Researcher: The target is a bacterial PAS domain S-box-containing protein.

Target sequence: MKNEKGDFTNANMLRKKAEKQLKESQGRESGTPLTNDVNKLLHELQVHQIELEMQNEELHQAYETAEKALKKYTMLYDLSPLGYFSLDPDGAICEVNFTGADLLRERRFSLINSNFKLFIAEESKTAFNDFFSKIYTSNAKESCEIMLGYDDKNLCRVYVEGVVTEDEQKCLLSVVNISKFTKD

Starting minibinder: MTKEERKKRIKELEKIAEKLIEMGKLEKAIDILEELNEELKEAESGEELIEIIRIHLKIAKKIVEKIKELL

Folding the sequences together gives this model.
Amino acid sequence: MKNEKGDFTNANMLRKKAEKQLKESQGRESGTPLTNDVNKLLHELQVHQIELEMQNEELHQAYETAEKALKKYTMLYDLSPLGYFSLDPDGAICEVNFTGADLLRERRFSLINSNFKLFIAEESKTAFNDFFSKIYTSNAKESCEIMLGYDDKNLCRVYVEGVVTEDEQKCLLSVVNISKFTKD
Amino acid sequence: MTKEERKKRIKELEKIAEKLIEMGKLEKAIDILEELNEELKEAESGEELIEIIRIHLKIAKKIVEKIKELL
Repeated sequence: MKNEKGDFTNANMLRKKAEKQLKESQGRESGTPLTNDVNKLLHELQVHQIELEMQNEELHQAYETAEKALKKYTMLYDLSPLGYFSLDPDGAICEVNFTGADLLRERRFSLINSNFKLFIAEESKTAFNDFFSKIYTSNAKESCEIMLGYDDKNLCRVYVEGVVTEDEQKCLLSVVNISKFTKD
Repeated sequence: MTKEERKKRIKELEKIAEKLIEMGKLEKAIDILEELNEELKEAESGEELIEIIRIHLKIAKKIVEKIKELL
């Protein structure tokens, strides 16, 4: 009626092994249902089940913690007054939030895989290139002030701070419009 | 709030966020980013803005790295 708990782990191989040994033991005349080896194996299986349950719970909790944090971060990502960009080592935009796309006055879809430098005013391209080179060379946090724009149109003056991820696959940028703090 | 009071608050927020991240309390650490976003809106100088952005980026990077560790 009760002992159906052995299916928690879905460890059908271990269950089948224990059942096989019990079956062999029951085939003996002595009426001894279990040997010391079978009893030891069953105990070890129970210990392993508890260990697996504990590990599964820890993994589930860690996954839930990460998933909830990611959802919350994603909500703040698009609502932030900061423009967020993720660039590959060549400067192509991998990800951009709503504020970042709005700073460049482009749709998010149109920005993916475009080079971020295309949206920098000509007079600021050298400053950005120095910044981008330094951030990968020094592995330090770097910053710059640049004018965003393309062709002959200026958009806004921004402060940029960037870091490279530990695997050096992406450069993360925080970009904020500072035009209200500079003379127009 | 005075400029010095805001600087102290932002430094306090940074310390709290770093501790929360070490403890794995990521949702609360992200709440600190939200508080920093509010400080950004009320920044009164470019110097304040730059300081808040630097701290925000630092914390965001650590949060992302911690999420990757848990996955």

Modeller: All structures and outcomes here are computed, not measured, with each effect judged by how a model rates the predicted interface.

Researcher: What happens with L57T and E65N, both in the binder's third helix?

Modeller: The design ranks higher and becomes the running best. The model cannot place the starting binder reliably, but now settles on an arrangement in which T57 grazes the target's strand residues E161 and S174, while N65 has no consistent partner. A small polar threonine may suit that polar patch better than leucine, though the two substitutions cannot be told apart.

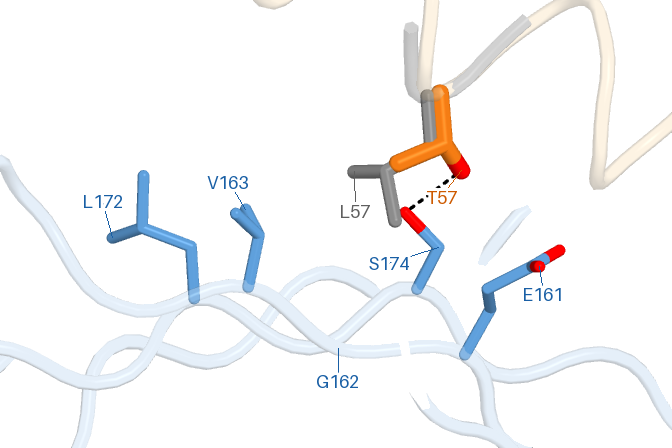
The binder's L57T near target residues E161 and S174, with the old side chain gray, the new one orange and the target's residues blue. The close-ups each come from a single predicted structure, whose polar contacts are dashed; some don't hold up in repeat predictions, and the text doesn't count them.

Researcher: What about E34M in the second helix, with S45A in the loop after it?

Modeller: They are predicted to destabilize the complex greatly, so neither is kept. Before, E34 lies against the target's L76 and S45 just brushes its F181; afterwards, the binder's placement is uncertain. Methionine might seem a natural neighbour for leucine, and the old contacts do not explain so large a drop.

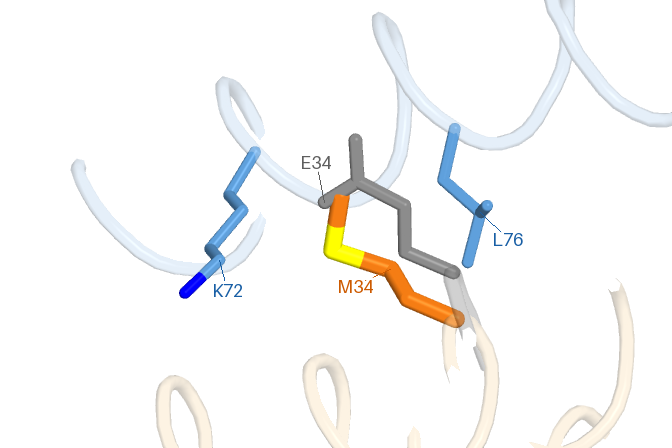
E34M beside target residues K72 and L76.

Researcher: And G46R, at the start of the third helix?

Modeller: By the model, this design is more likely to bind, and it becomes the running best. Glycine, with no side chain, hardly reaches the target's F181. Arginine rests against that ring and forms a salt bridge with the target's E145. Its long hydrocarbon stem and positive tip probably suit a spot with an aromatic and an acidic residue side by side.

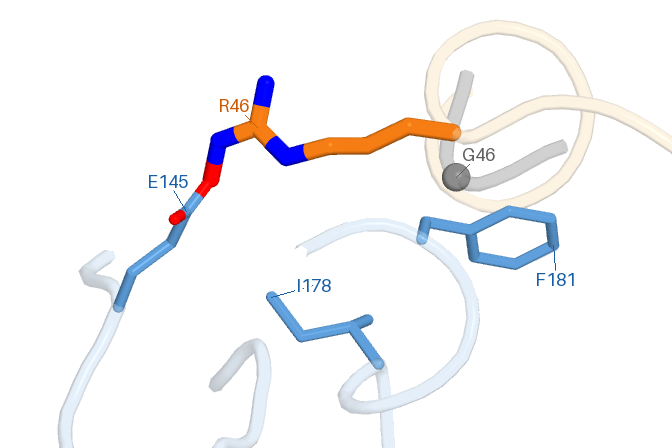
G46R with target residues E145, I178 and F181.

Researcher: How do E34V and L40R fare together in the second helix?

Modeller: The design ranks far lower, with no dependable placement on the target, and both are dropped. E34 had met the target's L76, and L40 had covered its P81 and L82. Arginine may bring a charge into that nonpolar patch, and valine is a poorer helix former than glutamate. Both large drops so far involve replacing E34, which is suggestive, but each includes another substitution.

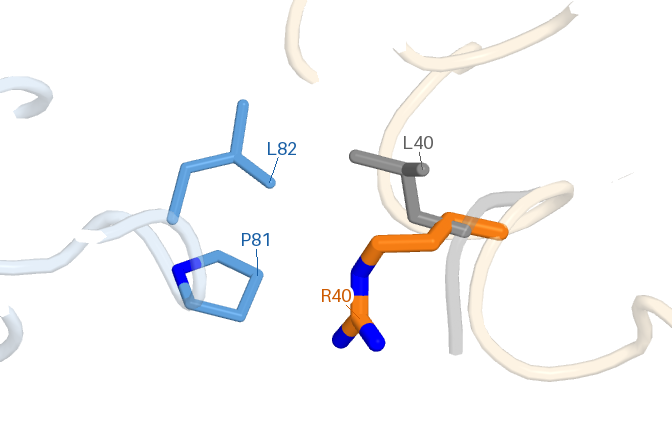
L40R next to target residues P81 and L82.

Researcher: What of S45I in the loop and L71Q at the binder's C-terminus?

Modeller: The ranking hardly moves, and the running best stands. Isoleucine only skims the target's F181, as serine does. Glutamine gives up leucine's packing against the target's Y63 and A66 for faint contact with its A66 and L70, while the binder's own L70 picks up the target's T65. The terminus seems able to rearrange at little cost.

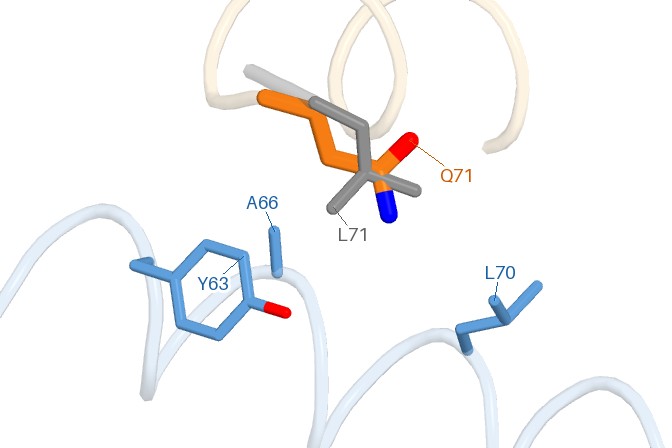
L71Q near target residues Y63, A66 and L70.

Researcher: Suppose L26G in the second helix is combined with T57H in the third.

Modeller: That design is much less likely to bind, by the model, and is set aside. Histidine makes a hydrogen bond to the target's S174, which threonine only grazes, but glycine loses L26's contact with the target's A69. Glycine also tends to loosen helices, and histidine may be bulky for its site. Either could be responsible, and the new hydrogen bond does not rescue the pair.

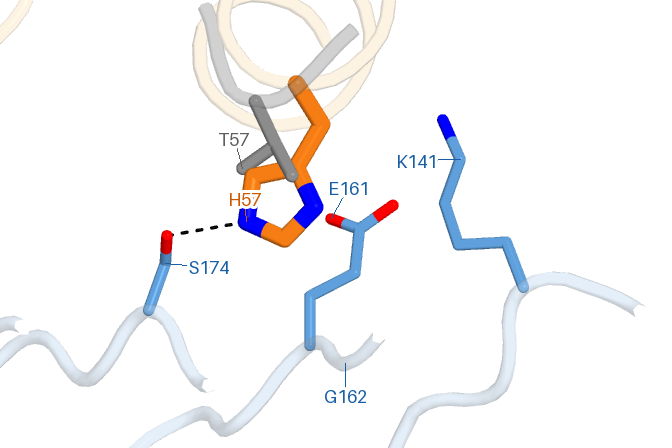
T57H with target residues E161, G162 and S174.

Researcher: What do K41R in the second helix and I53M in the third do?

Modeller: Together they are predicted to stabilize the complex, giving a new running best. R41 keeps lysine's contact with the target's P81 and adds a hydrogen bond to the backbone of its L79. M53 retains isoleucine's target partners L82, Y159 and V176 and extends to E161 and S174. The binder's R54 also gains a hydrogen bond to Y159. Arginine's reach and methionine's flexibility could both help, so the credit stays with the pair.

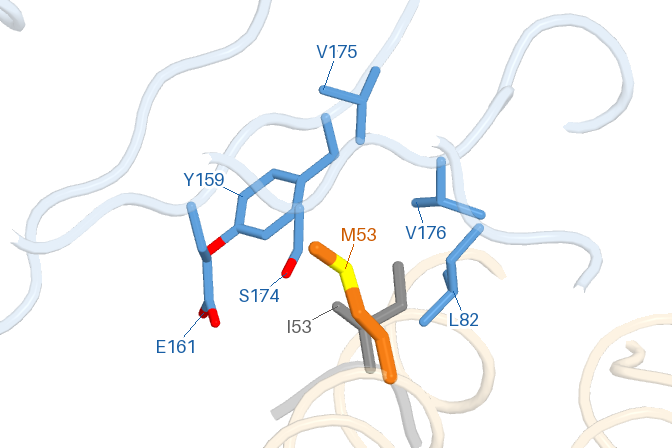
I53M among target residues L82, Y159, E161, S174 and V176.

Researcher: Does N37E, in the second helix, change anything?

Modeller: It ranks about level with the running best and is not carried forward. Glutamate keeps asparagine's contacts with the target's S80 and P81, reaches its L76 and forms a hydrogen bond to S80. Meanwhile the binder's E27 loses touch with the target's K68, so gains and losses may cancel.

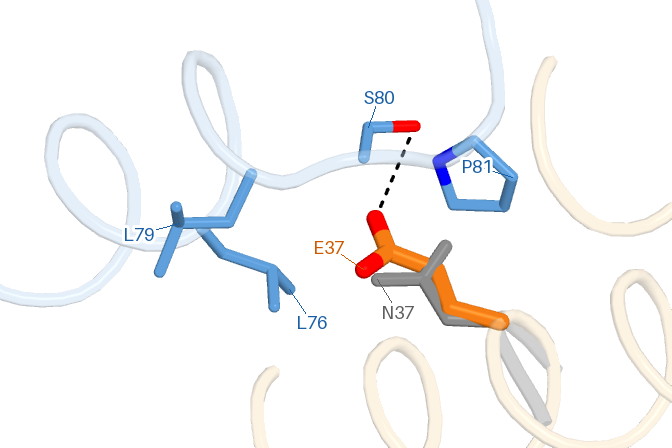
N37E beside target residues L76, S80 and P81.

Researcher: How about L33I and L40T in that same helix?

Modeller: The model predicts that they destabilize the complex, so both leucines stay. L33 lies against the target's Y73 and L76, whereas isoleucine holds no lasting contact, although the binder's I30 now meets L76. T40 keeps the target's P81 but loses its L82. Both replacements branch close to the backbone and plausibly cover these nonpolar surfaces less well, though their separate effects are unknown.

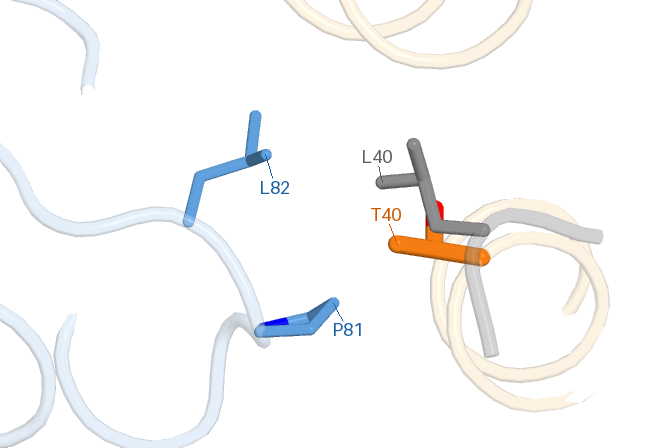
L40T with target residues P81 and L82.

Researcher: And S45N alone, in the loop?

Modeller: Predicted stability is essentially unchanged, and serine stays. Asparagine makes the same glancing contact with the target's F181 as serine and isoleucine, suggesting that this position sits at the rim of the interface.

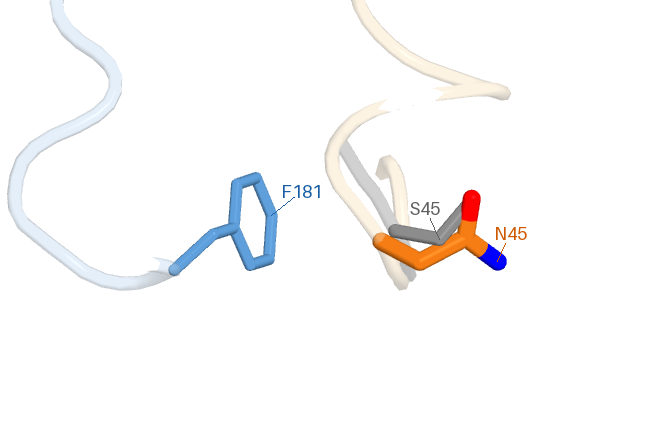
S45N near target residue F181.

Researcher: What does I50M do in the third helix?

Modeller: The design is about as likely to bind, by the model, and is not adopted. Methionine rests on the target's Y159 just as isoleucine does. The binder's R54 loses its hydrogen bond to Y159 and its salt bridge and packing with the target's E161, which hints that those interactions are not decisive.

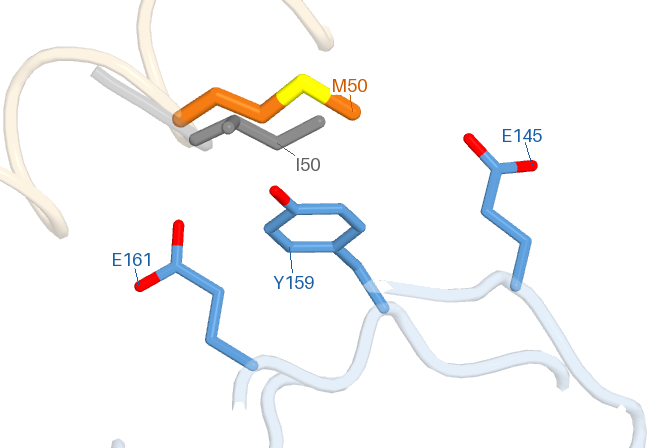
I50M with target residues E145, Y159 and E161.

Researcher: What about L33F in the second helix?

Modeller: This one ranks higher and takes over as the running best. Phenylalanine keeps leucine's contacts with the target's Y73 and L76 and also reaches its Y77. The binder's N37 gains a hydrogen bond to the L76 backbone, and its H56 and T57 settle against the target's Y84, while its E27 lets go of the target's K72. The larger ring probably fills this tyrosine-rich surface better and adjusts how both helices sit.

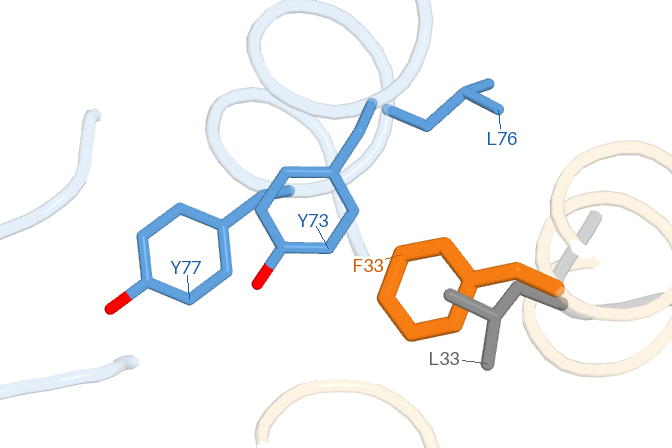
L33F against target residues Y73, L76 and Y77.

Researcher: How does I50L compare, in the third helix?

Modeller: The ranking is much the same, so isoleucine remains. Leucine also lies against the target's Y159, which seems to accept any of the three nonpolar side chains tried opposite it.

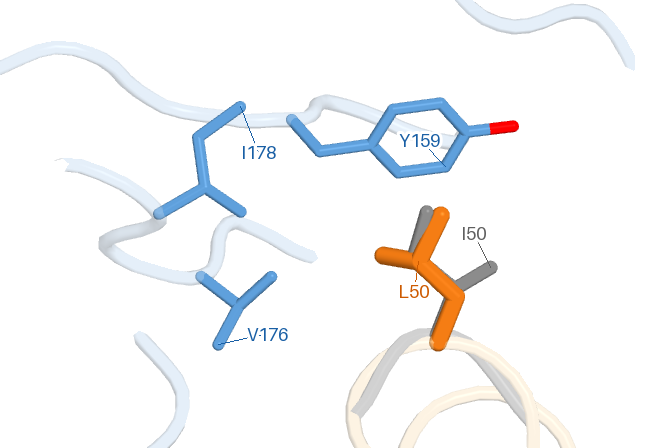
I50L near target residues Y159, V176 and I178.

Researcher: And L70I, near the end of the binder's third helix?

Modeller: It is predicted neither to stabilize nor to destabilize the complex appreciably, and the running best holds. Isoleucine keeps the contact with the target's A66 and adds its A62. Touching another small alanine apparently contributes little this far out.

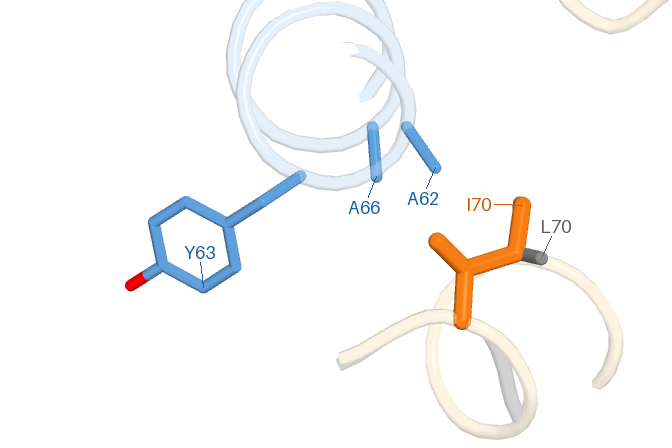
The binder's L70I beside target residues A62, Y63 and A66.

Researcher: What happens with N37H in the second helix and A60D in the third?

Modeller: The design ranks lower, and neither substitution is kept. Histidine lies against the target's L76, S80 and P81 but lacks asparagine's hydrogen bond to the L76 backbone. D60, like alanine, contacts and hydrogen-bonds to the target's Y73, but it puts a charge next to that ring. The binder's F33 loses the target's Y77, and its H56 and T57 lose Y84. Much of what came with L33F is thus undone, which may explain the drop, whichever substitution causes it.

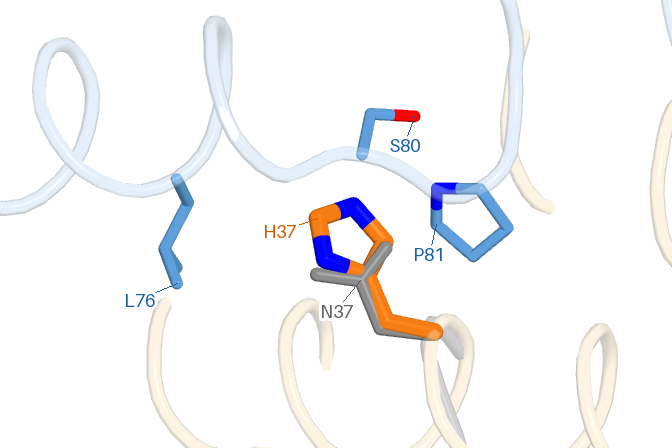
N37H with target residues L76, S80 and P81.

Researcher: Which design is best overall?

Modeller: The one carrying L33F, K41R, G46R, I53M, L57T and E65N. It ranks far higher than the start, and the model is confident of its interface.

Final sequence: MTKEERKKRIKELEKIAEKLIEMGKLEKAIDIFEELNEELREAESREELIEIMRIHTKIAKKIVNKIKELL

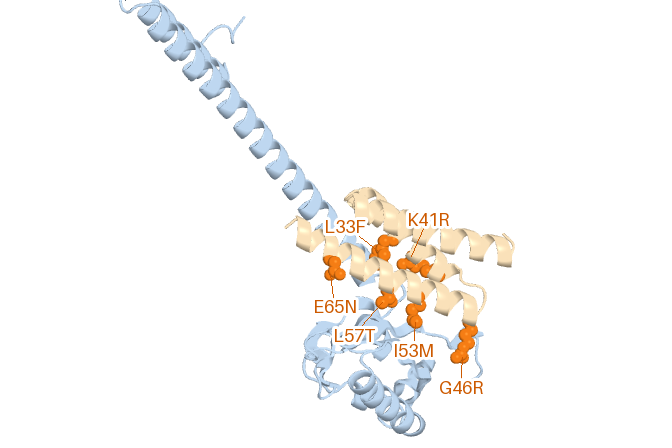
The whole final complex, with the target pale blue, the binder pale orange and the side chains that differ from the start as orange spheres.

Researcher: What does this target want from a binder?

Modeller: The predictions favor nonpolar cover over the target's helix from A69 to Y77 and its P81–L82 loop. That comes from the binder's L26, I30, F33 and L40, with A60, I63 and V64 around the target's Y73. Against the target's strands, they favor a flexible nonpolar residue at binder position 53, a nonpolar one at 50 and a small polar one at 57.

Polar partners complete the modelled fit. The binder's R46 pairs with the target's E145, its N37 and R41 bond to the target backbone, and its E27 and D31 meet the target's K68 and K72. The clearest support is for an aromatic ring at 33 and arginine at 46, since each ranks higher as a lone substitution.

Changes to avoid, though seen only in pairs, are replacing E34, putting glycine at 26, isoleucine at 33, arginine or threonine at 40, histidine at 37 or 57, or aspartate at 60. Binder positions 45, 70 and 71 appear fairly tolerant, and an extra contact does not by itself promise stronger predicted binding.